Q: What surface of the target does this minibinder cover?

A: The target is an N-acetyltransferase from Chloroflexota, possibly one domain of it. The binder covers a patch of loops, strands and short helical stretches where aromatic side chains mingle with arginines. All structures and binding effects here are predictions from modelled interfaces, not measurements.

Q: The target sequence is: MLEIRPATFEEILNLRHEVLRAGRPLESAYYPGDESGAGAHWGAWSGGELAACVSLYTVEGPSTQLRGAATAPQWRNRGIGEALMRTAIAAWWADTSAPRDLWCNARVAAITLYERLGFIPEGERFEFPQVGPHQRMRWVAP

The starting binder is: NVEEEIKFVIRKLAAWFPEFKKLSEKEAREFYFLYEAGKKSKAGQDKADAFLKSKGIDVTWETAYMIVNEPD

In silico complex, binder last:
Amino acid sequence: MLEIRPATFEEILNLRHEVLRAGRPLESAYYPGDESGAGAHWGAWSGGELAACVSLYTVEGPSTQLRGAATAPQWRNRGIGEALMRTAIAAWWADTSAPRDLWCNARVAAITLYERLGFIPEGERFEFPQVGPHQRMRWVAP
Amino acid sequence: NVEEEIKFVIRKLAAWFPEFKKLSEKEAREFYFLYEAGKKSKAGQDKADAFLKSKGIDVTWETAYMIVNEPD
Repeated sequence: MLEIRPATFEEILNLRHEVLRAGRPLESAYYPGDESGAGAHWGAWSGGELAACVSLYTVEGPSTQLRGAATAPQWRNRGIGEALMRTAIAAWWADTSAPRDLWCNARVAAITLYERLGFIPEGERFEFPQVGPHQRMRWVAP
Repeated sequence: NVEEEIKFVIRKLAAWFPEFKKLSEKEAREFYFLYEAGKKSKAGQDKADAFLKSKGIDVTWETAYMIVNEPD
């Protein structure tokens, strides 16, 4: 039974850290605004277990940046991360007070997932320090 | 508010590059304003690079910016 809902930073932090920042101090998984409550966090629960998370932030531009998309290894390849992000993006789009410009820095291995969600590549690929190749991608409204 | 921003930037960078822990409070503040200037110009980026190099921190403005502001 999959439940997708808004989450607190505290609810998603450990999964974000374990998936995206393994082996680093916990603070490597803090994004600007998390400690002051600024991020809009989302989680997907299966059987009471957090299976995936993602967060949306208002940043300079103004624009909305999607960050911290993570799916626990035991829950991968089941469409959970995609379903979660579709729900979060739909809620963001419906919020007319939010900046309408949505983008992310996608790991290259995840580009096709973001393309299914409506993102298109923008600019050149780049190396994220100590993590690997990334592609900036921008969401195009239907 | 600025003081909290300085602390966040330094803690985030120190989580990736422990060398940032050696900056004094005054040095961290000085770096922060150079870091912010780097968002606005290449000259600001060059100054931030030089500052970090002078402190023995082998990290560029671009690397710092990516880690703080554009995480995956």

How do they meet?

A: The binder's first helix lies along target residues from R21 to E35. Its fifth helix and short tail reach target R67, W103, R107 and the loop around F128. Each step makes one replacement in the template, meaning the best design so far.

Q: Imagine P71W, in the binder's tail. How does affinity compare with the template?

A: It is predicted to be lower. Proline rests against target Y31 and R67, while the tryptophan variant has no reliable placement. The large indole may be hard to accommodate.

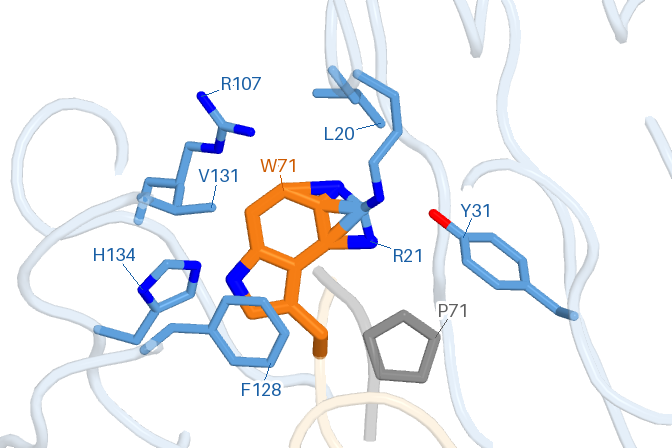
P71W near target R21, Y31 and F128, with the old side chain gray, the new one orange and target residues blue. Here and below, any dashes link polar atoms that lie close in one sampled model; some don't hold up in repeat predictions, and the text doesn't count them.

Q: Is P71I harmful or helpful?

A: Helpful, in the prediction. Isoleucine trades proline's packing for contacts with target R21 and F128, and its backbone hydrogen bonds to target R67. A few contacts elsewhere lapse, but a moderate hydrophobic side chain, with the backbone NH that proline lacks, seems to suit this spot. P71I enters the template.

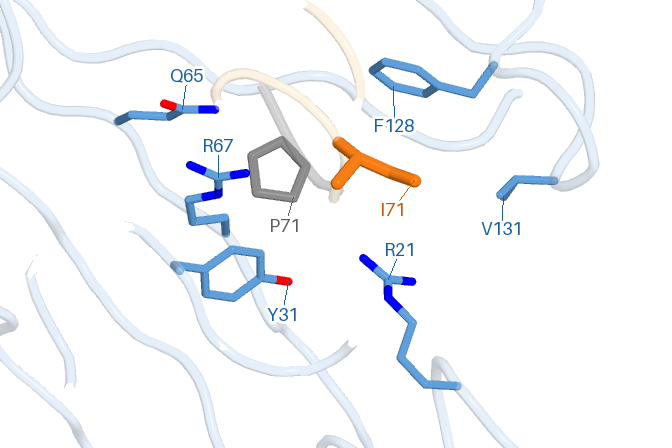
P71I with target R21, R67 and F128.

Q: Does E70F, in the fifth helix, make a better or worse binder?

A: A worse one, as modelled. Glutamate forms a salt bridge with target R136, lies against W103 and F128, and hydrogen bonds through its backbone to N105. Phenylalanine retains only the F128 contact, and nearby aromatics apparently cannot make up for the lost polar pairing.

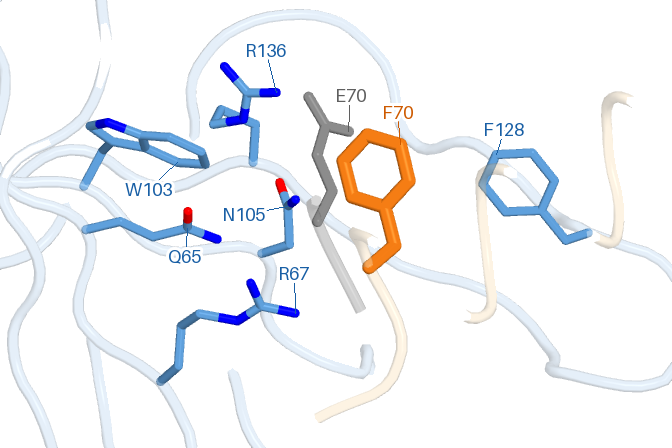
E70F with target W103, N105, F128 and R136.

Q: What does N69L, next door, do to predicted binding?

A: Decline, and a steep one. Asparagine's backbone hydrogen bonds to target R67, and with leucine no dependable complex emerges. A backbone bond does not explain why the side chain matters.

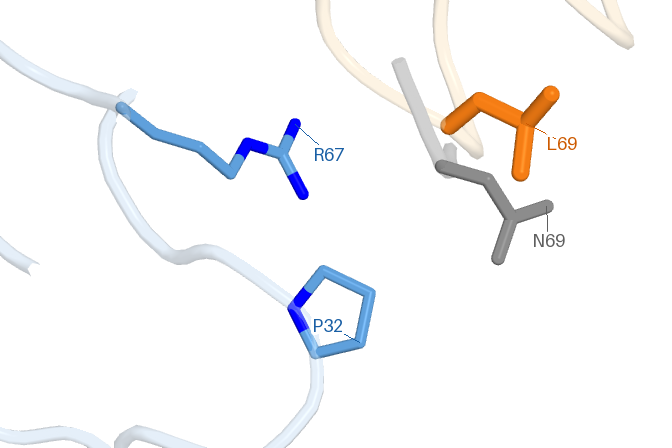
N69L with target P32 and R67.

Q: Suppose F17L goes into the loop after the first helix. An upgrade?

A: No, a predicted downgrade. Both side chains only graze target Q130, though binder I71 loses contact with target R21. The ring might support the binder's own shape, but the contacts leave the cause open.

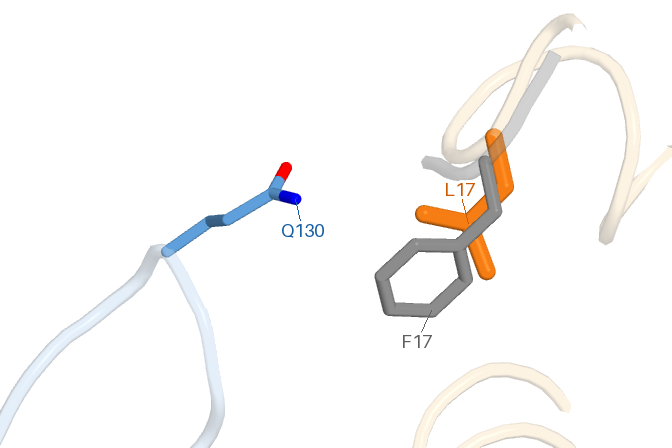
F17L with target Q130.

Q: How does affinity compare with F8V, in the first helix?

A: It is expected to be far lower. Phenylalanine nestles against target Y30, Y31 and P32, and the valine variant finds no convincing fit. Valine probably cannot cover this ring-lined patch.

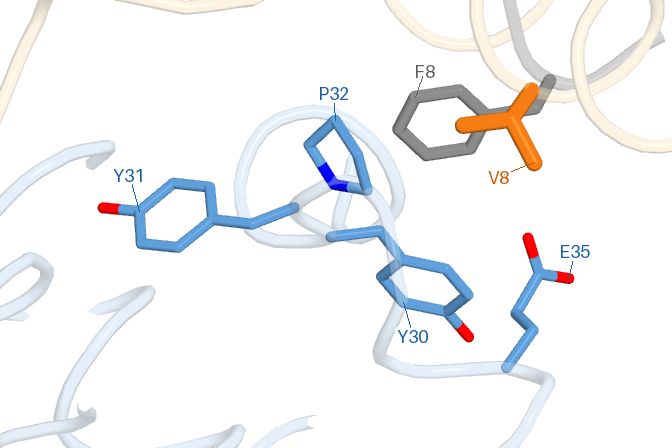
F8V with target Y30, Y31 and P32.

Q: Does D72L, at the binder's C-terminus, harm or help?

A: It is predicted to harm greatly. Aspartate makes a salt bridge with target R107 and a hydrogen bond to the backbone of target G68, while its own backbone bonds to target R21 and Y31. Leucine cannot offer those side-chain interactions, and its complex is uncertain.

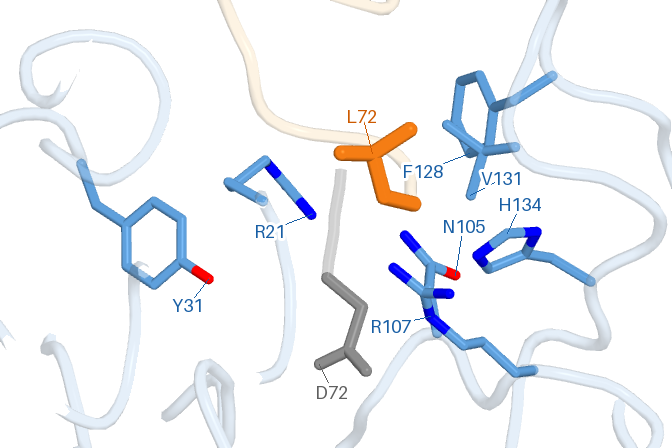
D72L with target R21, Y31 and R107.

Q: Better or worse with D72W?

A: Far worse in the model, again without a trustworthy arrangement. Tryptophan removes the same polar interactions, and its rigid bulk may fit poorly here.

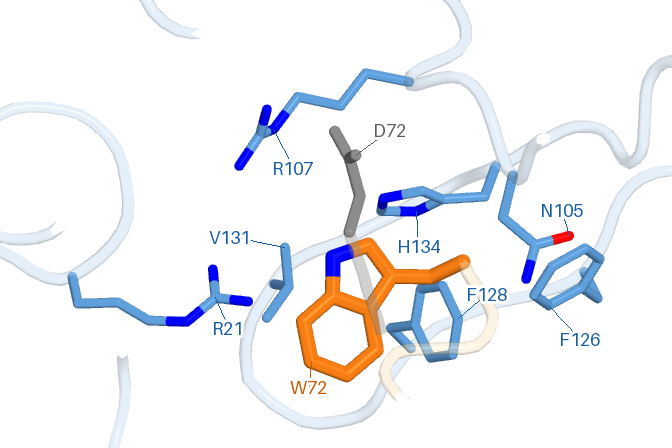
D72W laid onto the earlier design's pose, with target R21, R107 and F128.

Q: What is the predicted effect of I71M?

A: None, roughly. Methionine preserves the contacts with target R21 and F128 and the backbone bond to R67, and also reaches V131. Either medium-sized hydrophobic residue seems adequate, so the template retains isoleucine.

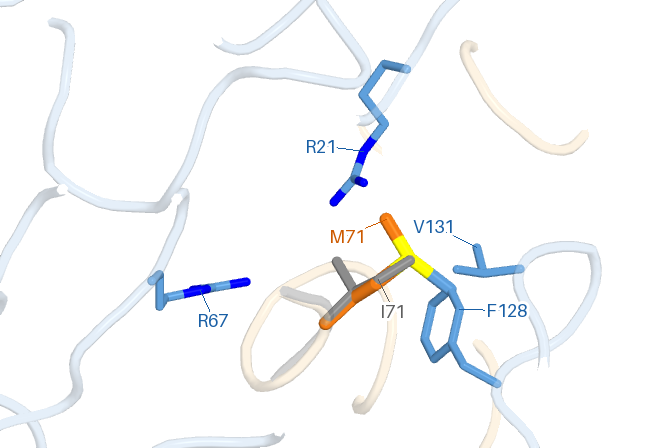
I71M with target R21, R67, F128 and V131.

Q: Would F8Y be an upgrade?

A: No, a large predicted downgrade. Adding just a hydroxyl to the ring that meets target Y30, Y31 and P32 leaves the binder without a credible position. The patch may lack room or a partner for that group.

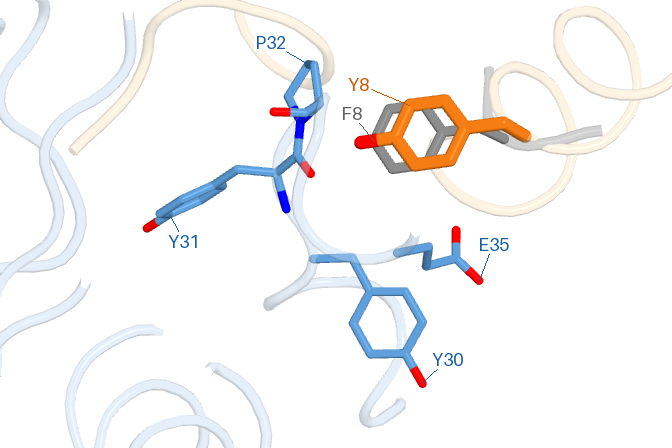
F8Y with target Y30, Y31 and P32.

Q: Picture R11H, one helical turn along. What happens to affinity?

A: Computed affinity falls sharply. Arginine forms a salt bridge with target E35, whereas the histidine variant cannot be placed with confidence. Shorter and mostly uncharged, histidine is probably a poor partner for that glutamate.

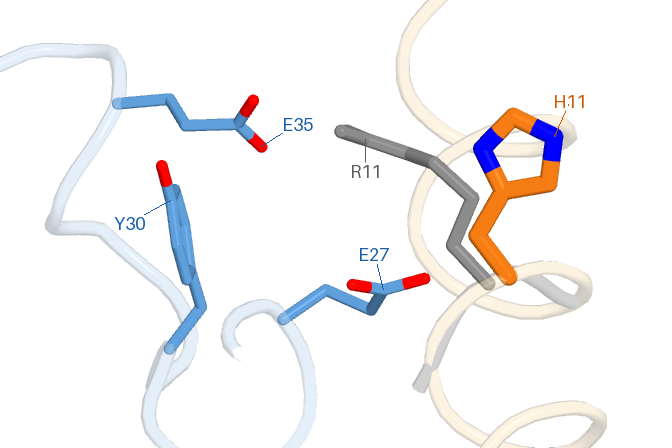
R11H with target E27, Y30 and E35.

Q: Is M66Y, in the fifth helix, harmful or helpful?

A: Very helpful, by prediction. Methionine touches target F126 and F128, and tyrosine keeps both while adding V131. Binder F17 now meets target P129 and Q130, and binder E62 meets F128, although binder I71 loses its packing on target R21 and F128. A broad ring plausibly seats this aromatic loop more snugly. M66Y joins the template.

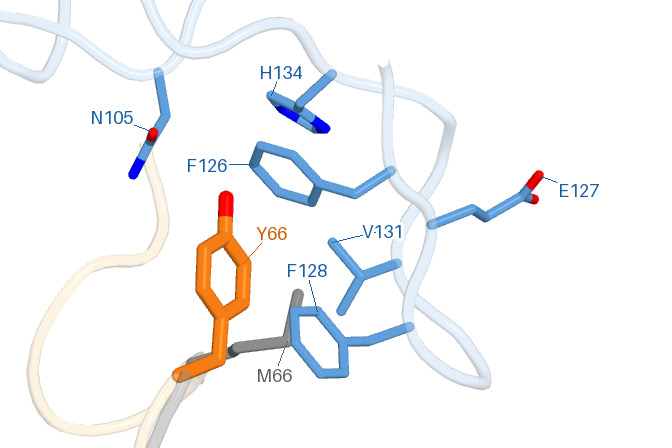
M66Y with target F126, F128 and V131.

Q: Does E70G give a better or worse binder?

A: A much worse one, the model suggests. The backbone bond to target N105 survives, but the R136 salt bridge, W103 contact and backbone bond to Q65 disappear. As with phenylalanine, losing the charge probably hurts, and glycine may also loosen the helix.

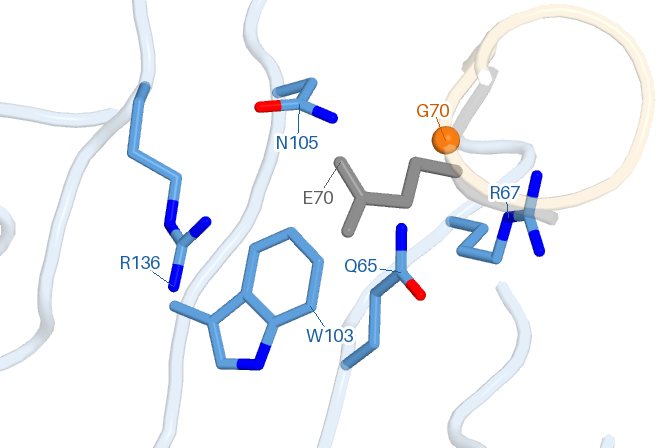
E70G with target Q65, W103, N105 and R136.

Q: A verdict on the predicted effect of N69W?

A: Negligible. Tryptophan maintains the backbone bond to target R67 and adds contact with P32, so asparagine is not indispensable, though it stays in the template. Why leucine fares so much worse remains unexplained.

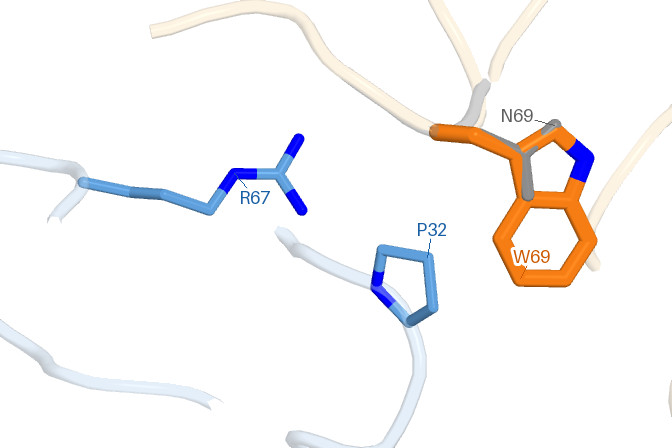
N69W with target P32 and R67.

Q: Suppose R11Q is swapped in. Is that an upgrade?

A: No, a downgrade in predicted binding. Glutamine gives up the salt bridge to target E35 and merely brushes E27. Together with histidine, this suggests a preference for a long, positive side chain.

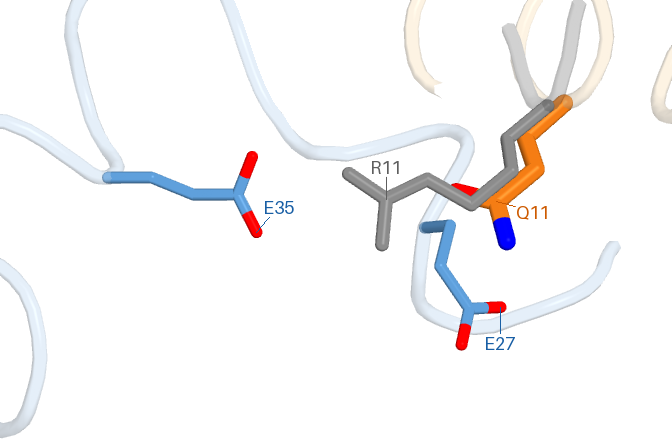
R11Q with target E27 and E35.

Q: How does affinity with F8L compare?

A: It is modelled as far lower. Leucine is hydrophobic too, yet no reliable complex takes the place of phenylalanine's fit against target Y30, Y31 and P32. Alongside valine and tyrosine, this points to a need for a flat, nonpolar ring.

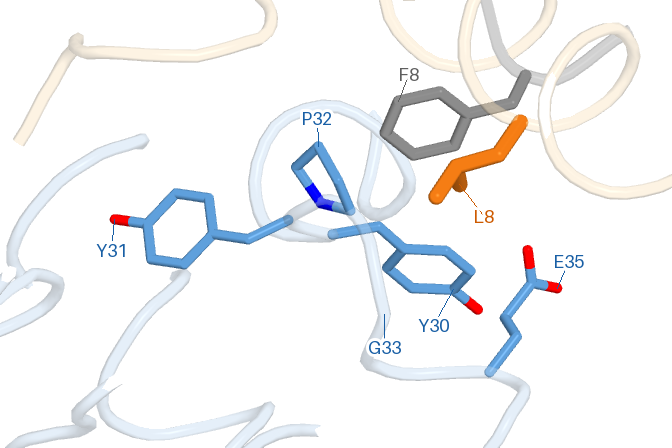
F8L with target Y30, Y31 and P32.

Q: Is D72M harmful or helpful?

A: Neither, with predicted binding about level. Methionine keeps the backbone bonds to target R21 and Y31, and exchanges the R107 salt bridge and G68 bond for packing against target R67, C104 and N105. Binder R11 also loses its bridge to target E35. Charge at 72 therefore seems replaceable, perhaps because a flexible, unbranched chain finds a fit that leucine and tryptophan cannot. Aspartate stays.

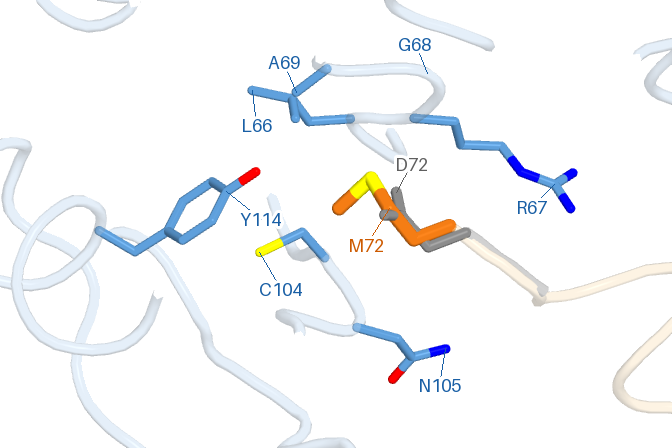
D72M with target R67, G68, C104 and N105.

Q: Better or worse with V68Y, in the fifth helix?

A: Far worse, as predicted. Valine hardly reaches target P32, while tyrosine leans on it. Other contacts shift, some forming, but binder F17, E62 and Y66 lose touch with target P129, F128 and V131, respectively. The added bulk may disturb how the binder sits on that loop.

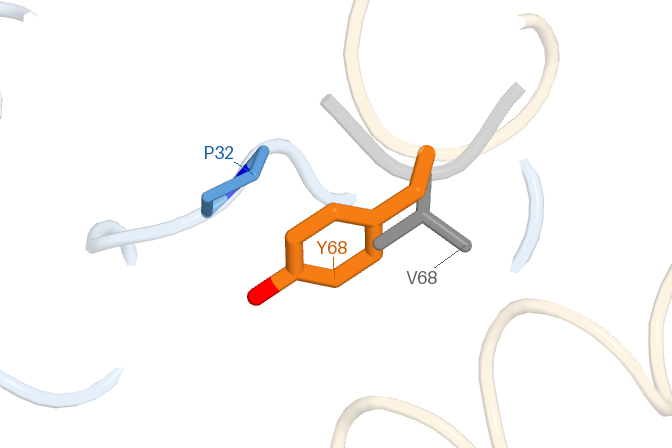
V68Y with target P32.

Q: What does W16F, in the first helix, do to predicted binding?

A: Improvement. Phenylalanine holds tryptophan's contacts with target R21, R24 and S28 but drops Q130. Binder K12 gains packing on target S28, and binder I71 on target R21 and Y31, while binder Y66 loses target V131. The smaller ring may let its neighbors settle closer. W16F enters the template.

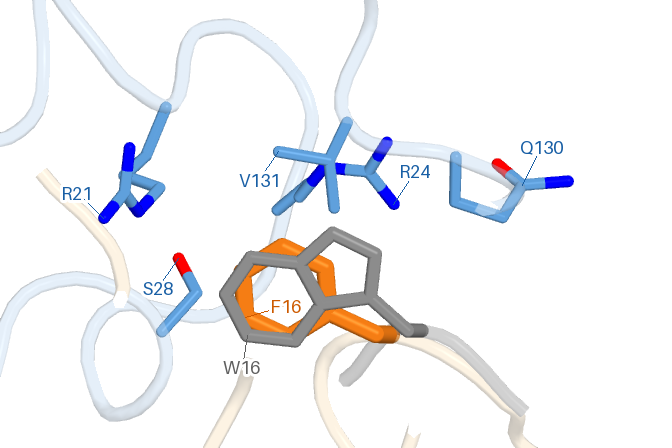
W16F with target R21, R24, S28 and Q130.

Q: Which design comes out best overall?

A: The one combining P71I, M66Y and W16F. It is predicted to bind far better than the start, and its interface is modelled with confidence.

Its sequence is: NVEEEIKFVIRKLAAFFPEFKKLSEKEAREFYFLYEAGKKSKAGQDKADAFLKSKGIDVTWETAYYIVNEID

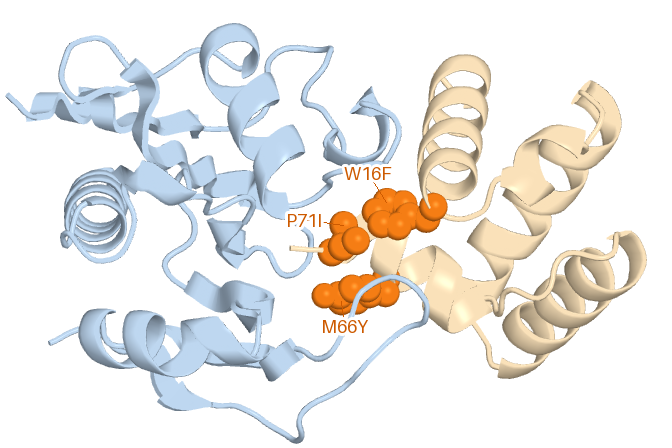
The final complex, with the target pale blue, the binder pale orange and side chains that differ from the start as orange spheres.

Q: What does this target want from a binder?

A: The predictions favor well-fitted rings: phenylalanine at binder position 8 against target Y30, Y31 and P32, phenylalanine at 16 against target R21, R24 and S28, and tyrosine at 66 against target F126 and F128. Phenylalanine also beats leucine at binder position 17, and 71 suits isoleucine or methionine.

Among the binder's charges, they favor E70, paired with target R136, and R11, although its bridge to target E35 is absent from the final model. Position 72 takes aspartate for target R107, or methionine with different packing, and 69 takes asparagine or tryptophan.

They argue against valine, leucine or tyrosine at binder position 8, removing the charge at 11 or 70, leucine at 69 or 72, tyrosine at 68, and tryptophan at 71 or 72. On this surface, a side chain's fit appears to matter more than its size or the extra contacts it makes.